Nanobody swaps against a HicA family toxin

The target is a type II toxin-antitoxin system HicA family toxin from the Parcubacteria group.

Target sequence: MPEEDKIQRKELWRSLNNVRQGDWEKAGKRLGLDVFRYYGKGDHYVIRDPAYPDPSDYRGLITTVDKALNKISNQKIFKQILNCGIPEDNIWRALKMLK

Starting nanobody binder, numbered sequentially along the chain: QVQLVESGGGLVQAGGSLRLSCAASRSDYSMFRVGWYRQAPGKQRELVADIRSNRGINYADSVKGRFTIARDNAKNTAYLQMNSLKPEDTAVYYCNAWVIYGFALFLWGQGTQVTVSS

This is the structural model for those sequences.
Amino acid sequence: MPEEDKIQRKELWRSLNNVRQGDWEKAGKRLGLDVFRYYGKGDHYVIRDPAYPDPSDYRGLITTVDKALNKISNQKIFKQILNCGIPEDNIWRALKMLK
Amino acid sequence: QVQLVESGGGLVQAGGSLRLSCAASRSDYSMFRVGWYRQAPGKQRELVADIRSNRGINYADSVKGRFTIARDNAKNTAYLQMNSLKPEDTAVYYCNAWVIYGFALFLWGQGTQVTVSS
Repeated sequence: MPEEDKIQRKELWRSLNNVRQGDWEKAGKRLGLDVFRYYGKGDHYVIRDPAYPDPSDYRGLITTVDKALNKISNQKIFKQILNCGIPEDNIWRALKMLK
Repeated sequence: QVQLVESGGGLVQAGGSLRLSCAASRSDYSMFRVGWYRQAPGKQRELVADIRSNRGINYADSVKGRFTIARDNAKNTAYLQMNSLKPEDTAVYYCNAWVIYGFALFLWGQGTQVTVSS
């Protein structure tokens, strides 16, 4: 990865404080993830791995996206999606933060 | 249109071996996560093994030491080598993959039957 791209990725990582709940919903759908809004556990979104279509299968849960987000919670969400094996830059593009 | 195509299933005696293959129908697509799942009658589909770009290889406990997942990036193909097969390995085996063709797609194969007789 060129040095300029490494600098850009650091800037993007710091900018995750600006990502809202709706941005994650849209990014999840663009990535082909299963995105549900859950009222039974508070008002939040659940992002699930489509390899586990049964909602009761705990192995399919990637993350929850609460209404109150900050940089740390957004960085955690990003890492949890990354851990599914999705390439980092595909996540940035799904967030509309990288072209 | 891209499809995943499984092959290599069949009937085998307990203790035998089979090698499953999973290939994208087009070679210009990249697979960045590939997994094998299985579903026995009356049971939920379960993970057998996967390869993830950032986490390496995972195996279900029931197949560790007997099954090996491998990937040939040049052929855009993944393999599941199944050794020391047991009757409880009987199931339809499915591959899935995340592929890139302008955008990310999550695809399932059609499935291939594996039957292990005692």

All structures and binding outcomes described here come from computation, not measurement.

1. Is there any binding benefit from N54G/A104S? None; the pair is a predicted liability. In the starting binder, our first template, Asn54 in CDR2 hydrogen bonds to the backbone of target Leu82, and Ala104 in CDR3 grazes target Arg30 and Leu31. Glycine removes the bonding side chain and serine adds polarity near a leucine. Either could matter, but the variant cannot be placed reliably on the target, so the template stays.

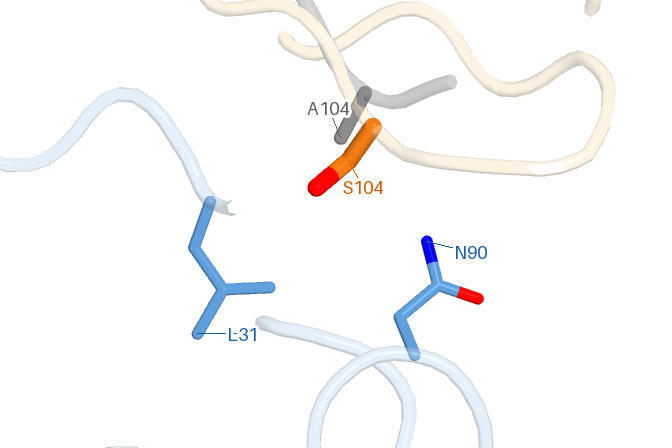
A104S near target Leu31 and Asn90, with the old side chain gray, the new one orange and target residues blue. In every panel, a dashed line is a polar contact in that particular model; the text goes by what most predictions agree on, which may be fewer bonds.

2. Does V34A/L105I impair binding to the target? No, it is predicted to improve binding. Neither binder position, 34 in CDR1 or 105 in CDR3, touches the target consistently before or after, so the contacts leave the gain unexplained. Both swaps are carried forward as the new template.

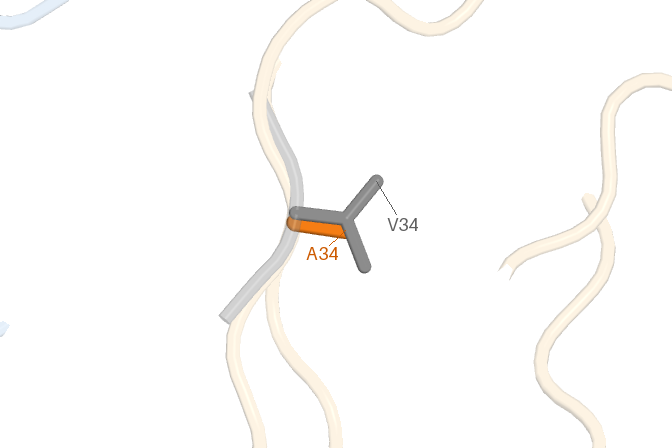
V34A, with no target residue close enough to be drawn.

3. What happens to binding when the binder carries F32Y/A104L? Predicted binding deteriorates sharply. The template's Phe32, in CDR1, rests against the target loop of Gly85, Ile86 and Pro87, while its Ala104 meets target Asn90. The added hydroxyl and the bulkier leucine might each disturb a close fit, but the variant has no dependable placement to examine. Neither swap is kept.

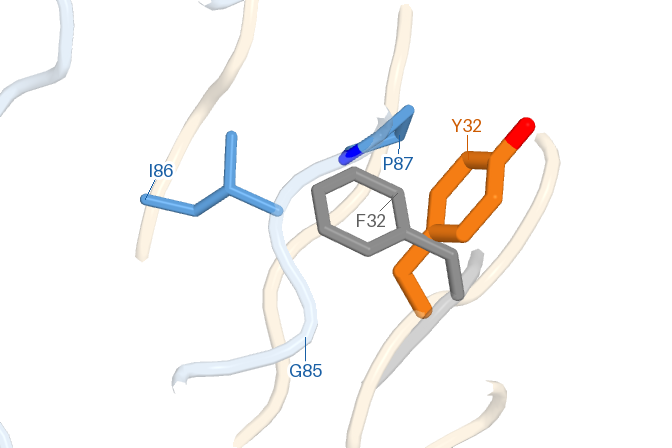
F32Y beside target Gly85, Ile86 and Pro87.

4. Should W98F be considered a gain-of-binding variant? Yes, it is expected to gain binding. Binder Trp98, in CDR3, hydrogen bonds to the backbone of target Leu31 and lies against Leu33, Pro50 and Ile86. Phenylalanine gives up that bond and nestles against target Gly32, Leu33 and Pro50. Meanwhile binder Arg52 reaches target Gly85, binder Phe103 meets target Arg30, and binder Ala104 makes a backbone-to-backbone hydrogen bond with Arg30. The smaller ring may suit this nonpolar patch by letting its neighbours settle closer. W98F joins the template.

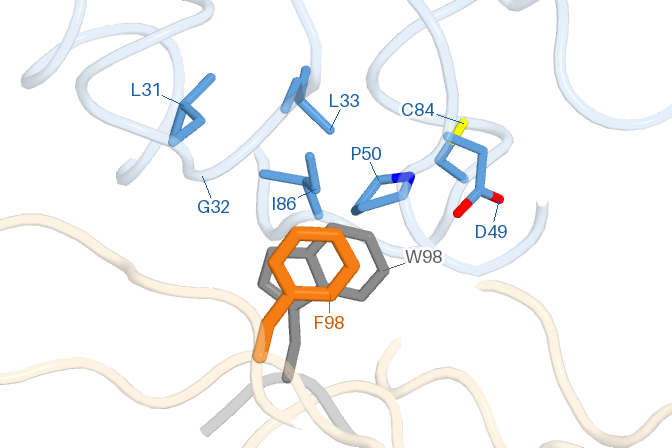
W98F among target Leu31, Gly32, Leu33, Pro50 and Ile86.

5. How does I105F change affinity for the target? The prediction is that it lowers it. Binder Ile105 only brushes target Gly32, and phenylalanine finds no lasting contact there. Binder Phe32 also loses touch with target Gly85. The ring seems to add bulk without offering the target any useful surface, and Ile105 stays.

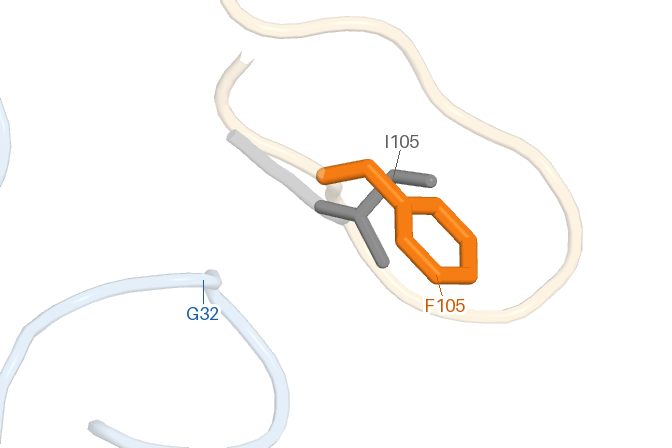
I105F near target Gly32.

6. Does R33L bring any binding benefit? None; it is a severe liability in the model. Binder Arg33, in CDR1, forms a salt bridge with target Asp49 and a hydrogen bond to the backbone of target Cys84. A leucine side chain can do neither, and the variant finds no convincing position on the target. This suggests that the arginine is a polar anchor, and the template keeps it.

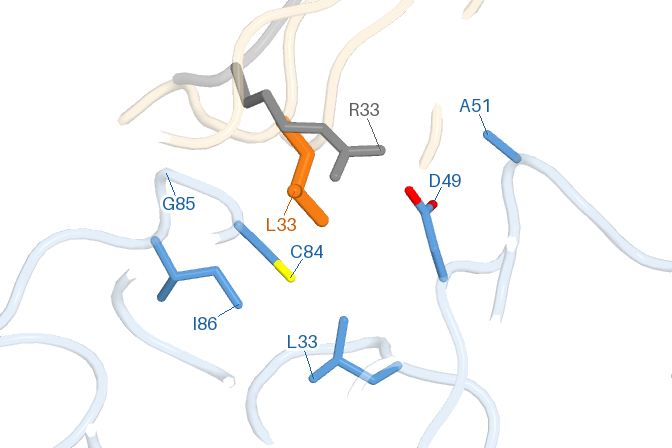
R33L with target Asp49, Cys84 and Gly85.

7. Does R33L/N54L impair binding? Yes, predicted binding is badly impaired. The binder again gives up the links from Arg33 to target Asp49 and Cys84, and also replaces Asn54, which skims target Leu82 and Gly85. No reliable complex emerges. R33L is very damaging alone, so this trial says little about Leu54. The template is unchanged.

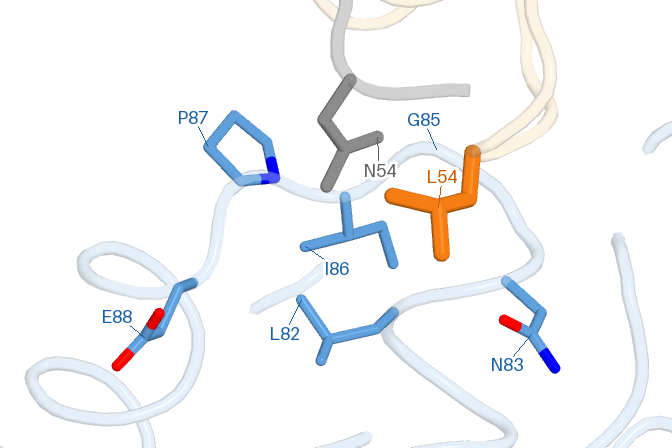
N54L, with the variant laid onto the earlier design's pose, near target Leu82, Asn83, Gly85 and Pro87.

8. What happens to binding with R52N? It deteriorates in the prediction. Binder Arg52, in CDR2, hydrogen bonds to the backbone of target Asn83 and lies along Cys84 and Gly85. Asparagine preserves the hydrogen bond but loses the packing. Arginine's length, and perhaps its charge, therefore seem to matter beyond that bond. Arg52 is retained.

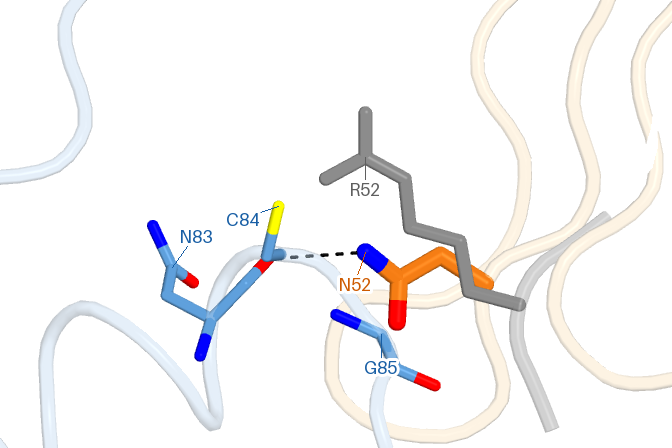
R52N beside target Asn83, Cys84 and Gly85.

9. Is F32M/F103G a gain-of-binding variant? No, it is computed to lose binding heavily. The template's Phe32 covers target Gly85, Ile86 and Pro87, and its Phe103, in CDR3, leans on target Arg30. Flexible methionine replaces one flat ring and glycine deletes the other, leaving the binder's placement uncertain. Lost packing is a plausible cause, though neither swap can be singled out. Both are dropped.

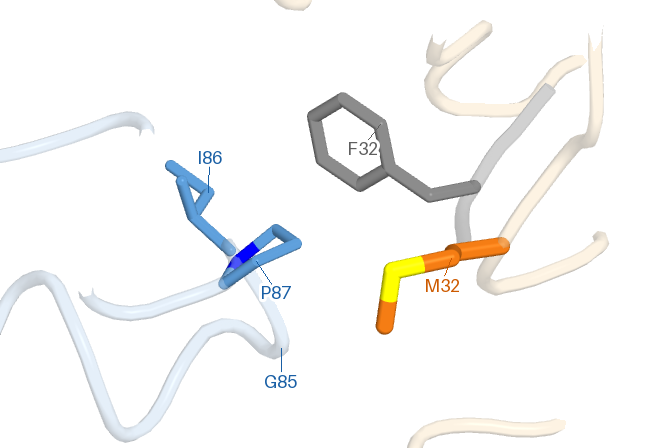
F32M beside target Gly85, Ile86 and Pro87.

10. How does I100V/F106L change affinity? It is predicted to lower it greatly. In the binder's CDR3, Ile100 makes only glancing contact with target Asn90, whereas Phe106 sits against target Pro50 and Ala51. Both side chains shrink, and the model no longer settles on a bound arrangement. Aromatic rings stack well on proline, making F106L the likelier cause, but it is not tested alone. The template stays.

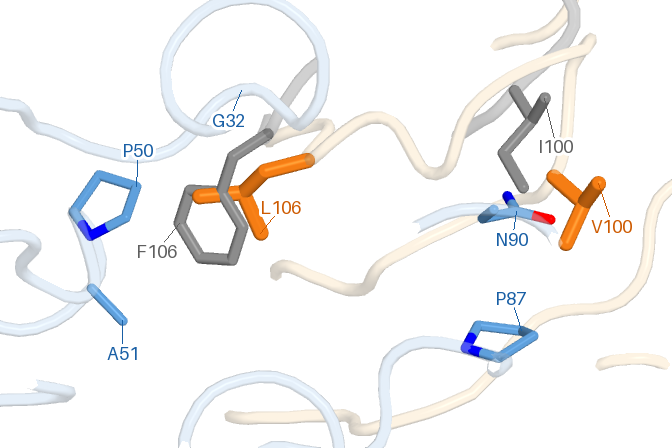
F106L and I100V with target Gly32, Pro50, Ala51, Pro87 and Asn90.

11. Is there a binding benefit from I100L? The prediction shows little benefit or harm. Leucine at binder position 100 grazes target Asn90 just as isoleucine does, although binder Phe32 slips away from target Gly85. This marginal position appears to tolerate a change in branching, and the template keeps Ile100.

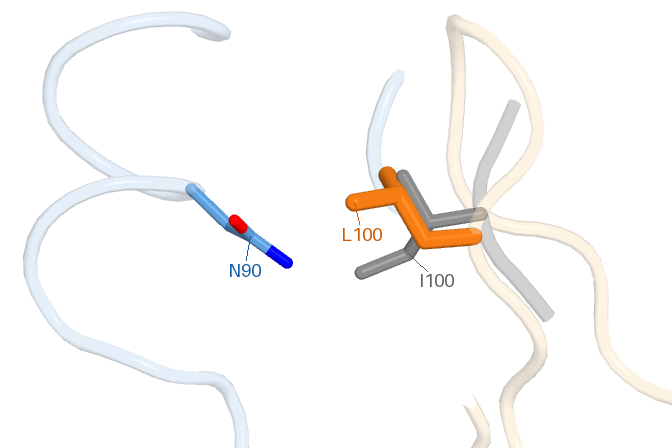
I100L near target Asn90.

12. Does N54L on its own impair binding? Yes, modelled binding is strongly impaired. Binder Asn54 lightly touches target Leu82 and Gly85, while leucine holds no steady contact. Binder Arg33 gains contact with target Gly85. These small shifts hardly explain so large a loss, though a hydrophobic side chain may be poorly suited to this edge of the interface. The swap is discarded.

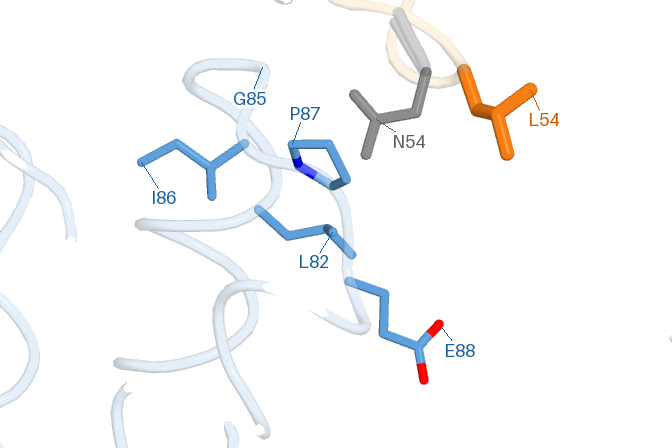
N54L near target Leu82, Gly85, Pro87 and Glu88.

13. What happens to binding when the binder carries N54E? It is expected to improve. Glutamate also gives up Asn54's faint contacts, but its neighbours rearrange. Binder Arg52 trades its contacts with the target's Asn83 backbone and Gly85 for a salt bridge with target Asp49. Binder Arg33 gains contact with target Gly85, and framework Tyr37 leaves target Ala51. The benefit may be indirect, arising from both arginines now engaging Asp49. N54E enters the template.

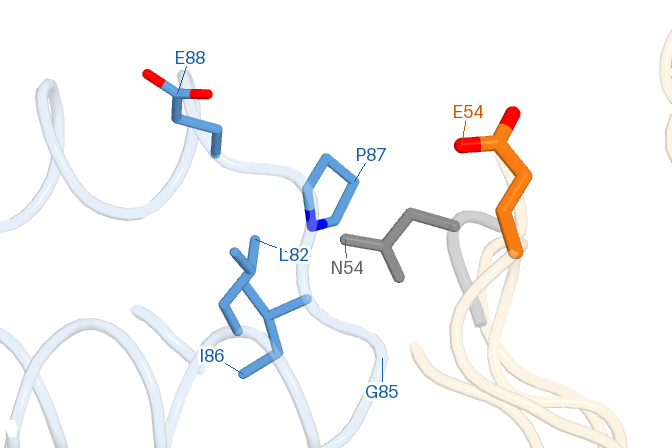
N54E near target Leu82, Gly85, Pro87 and Glu88.

14. Should A104L count as a gain-of-binding variant? No, it loses predicted binding. The backbone of binder Ala104 hydrogen bonds to the backbones of target Arg30 and Gly32, and the residue touches target Leu31. Leucine keeps Leu31 and reaches target Asn90, but those bonds disappear. Binder Tyr37 regains target Ala51 and binder Arg52 regains the Asn83 backbone, while binder Arg33 loses target Gly85. The larger side chain probably holds the main chains apart, so Ala104 stays.

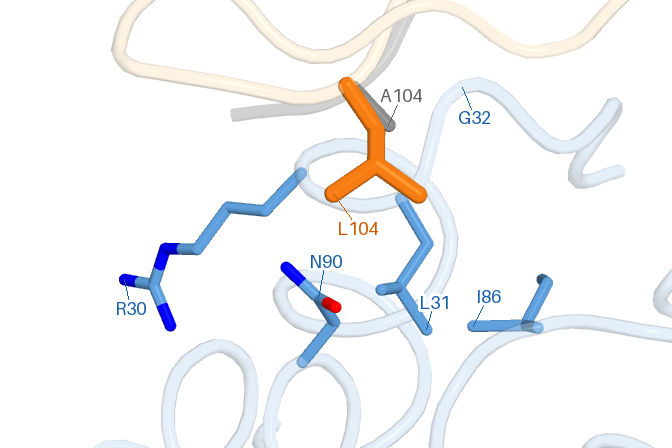
A104L among target Arg30, Leu31, Gly32 and Asn90.

15. How does R33K/F106L change affinity? It lowers predicted affinity steeply. Binder Arg33 pairs with target Asp49, bonds to the Cys84 backbone and lies against Cys84 and Gly85. Lysine keeps the charge but lacks the flat guanidinium group that can donate hydrogen bonds in several directions. Leucine again removes the binder's ring from target Pro50 and Ala51. The variant cannot be positioned with confidence, and either swap could be responsible. Neither is adopted.

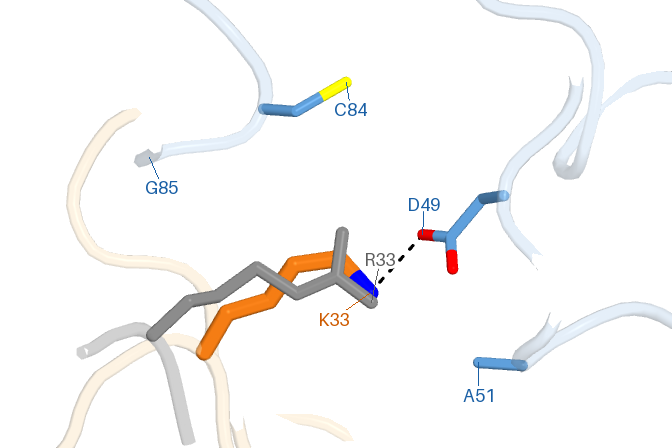
R33K with target Asp49, Ala51, Cys84 and Gly85.

16. Does any binding benefit come from G56N/Y101N? Yes, there is a predicted benefit. Binder Gly56, in CDR2, has no stable contact, whereas asparagine hydrogen bonds to both the backbone and the side chain of target Asn83. Amides suit one another because each can donate and accept. Binder position 101, in CDR3, makes no steady contact either way. The new bonds offer a likely explanation, although G56N is not isolated. Both swaps pass into the template.

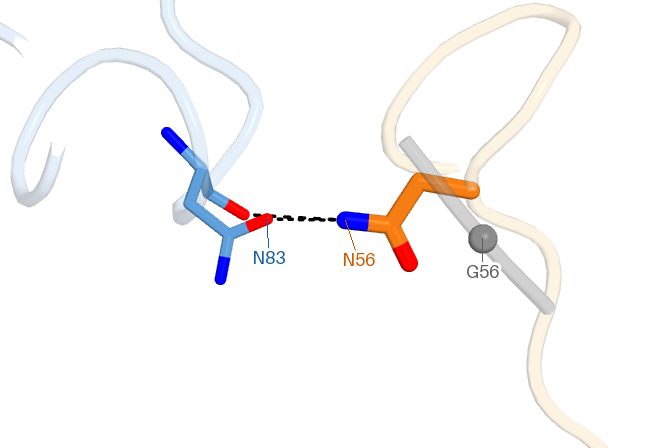
G56N beside target Asn83.

17. Does F32Q/N96V impair binding? Yes, the predicted impairment is large. Binder Phe32 contacts target Ile86 and Pro87, but glutamine retains only Pro87. Valine loses the light touch of binder Asn96, in CDR3, on target Ala51. Binder Ile100 gains target Pro87 and Asn90, and binder Tyr37 gains Ala51. However, binder Phe98 leaves target Gly32, and binder Ala104 loses its backbone bonds to Arg30 and Gly32. The pair seems to shift CDR3 out of its close fit, and the template stands.

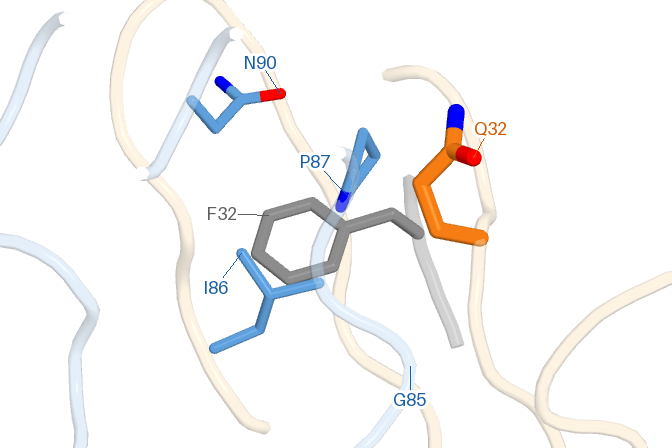
F32Q near target Gly85, Ile86, Pro87 and Asn90.

The best design overall is the template from trial 16, carrying V34A/N54E/G56N/W98F/Y101N. It is predicted to bind far better than the starting binder, and its interface is modelled with confidence.

Final sequence: QVQLVESGGGLVQAGGSLRLSCAASRSDYSMFRAGWYRQAPGKQRELVADIRSERNINYADSVKGRFTIARDNAKNTAYLQMNSLKPEDTAVYYCNAFVINGFAIFLWGQGTQVTVSS

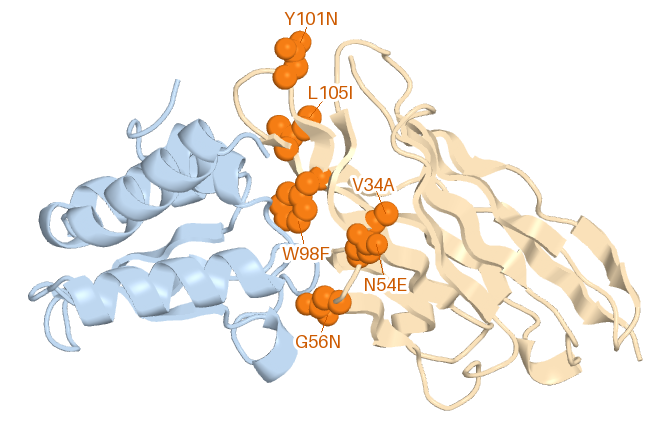
The whole final complex, with the target pale blue, the binder pale orange and side chains that differ from the start as orange spheres.

What does this target want from a binder? The predictions favor arginine at binder positions 33 and 52, pairing with target Asp49 and lying against Cys84. They also favor Asn56, which hydrogen bonds to target Asn83, and Glu54, which appears to help without steady contact.

Aromatic rings supply much of the remaining interface. Binder Phe98, preferred to tryptophan, occupies the patch formed by target Gly32, Leu33, Pro50 and Ile86. Binder Phe32 covers target Ile86 and Pro87, binder Phe106 covers target Pro50 and Ala51, and binder Phe103 meets target Arg30, although these rings are replaced only in paired swaps. Framework Tyr37 packs against and hydrogen bonds to target Tyr52. Binder position 104 does best with alanine, whose small size seems to allow backbone bonding with target Arg30 and Gly32.

On the binder, the predictions argue against leucine at 33, 54 or 104, asparagine at 52 and phenylalanine at 105, and they counsel caution in replacing Phe32, Phe103 or Phe106.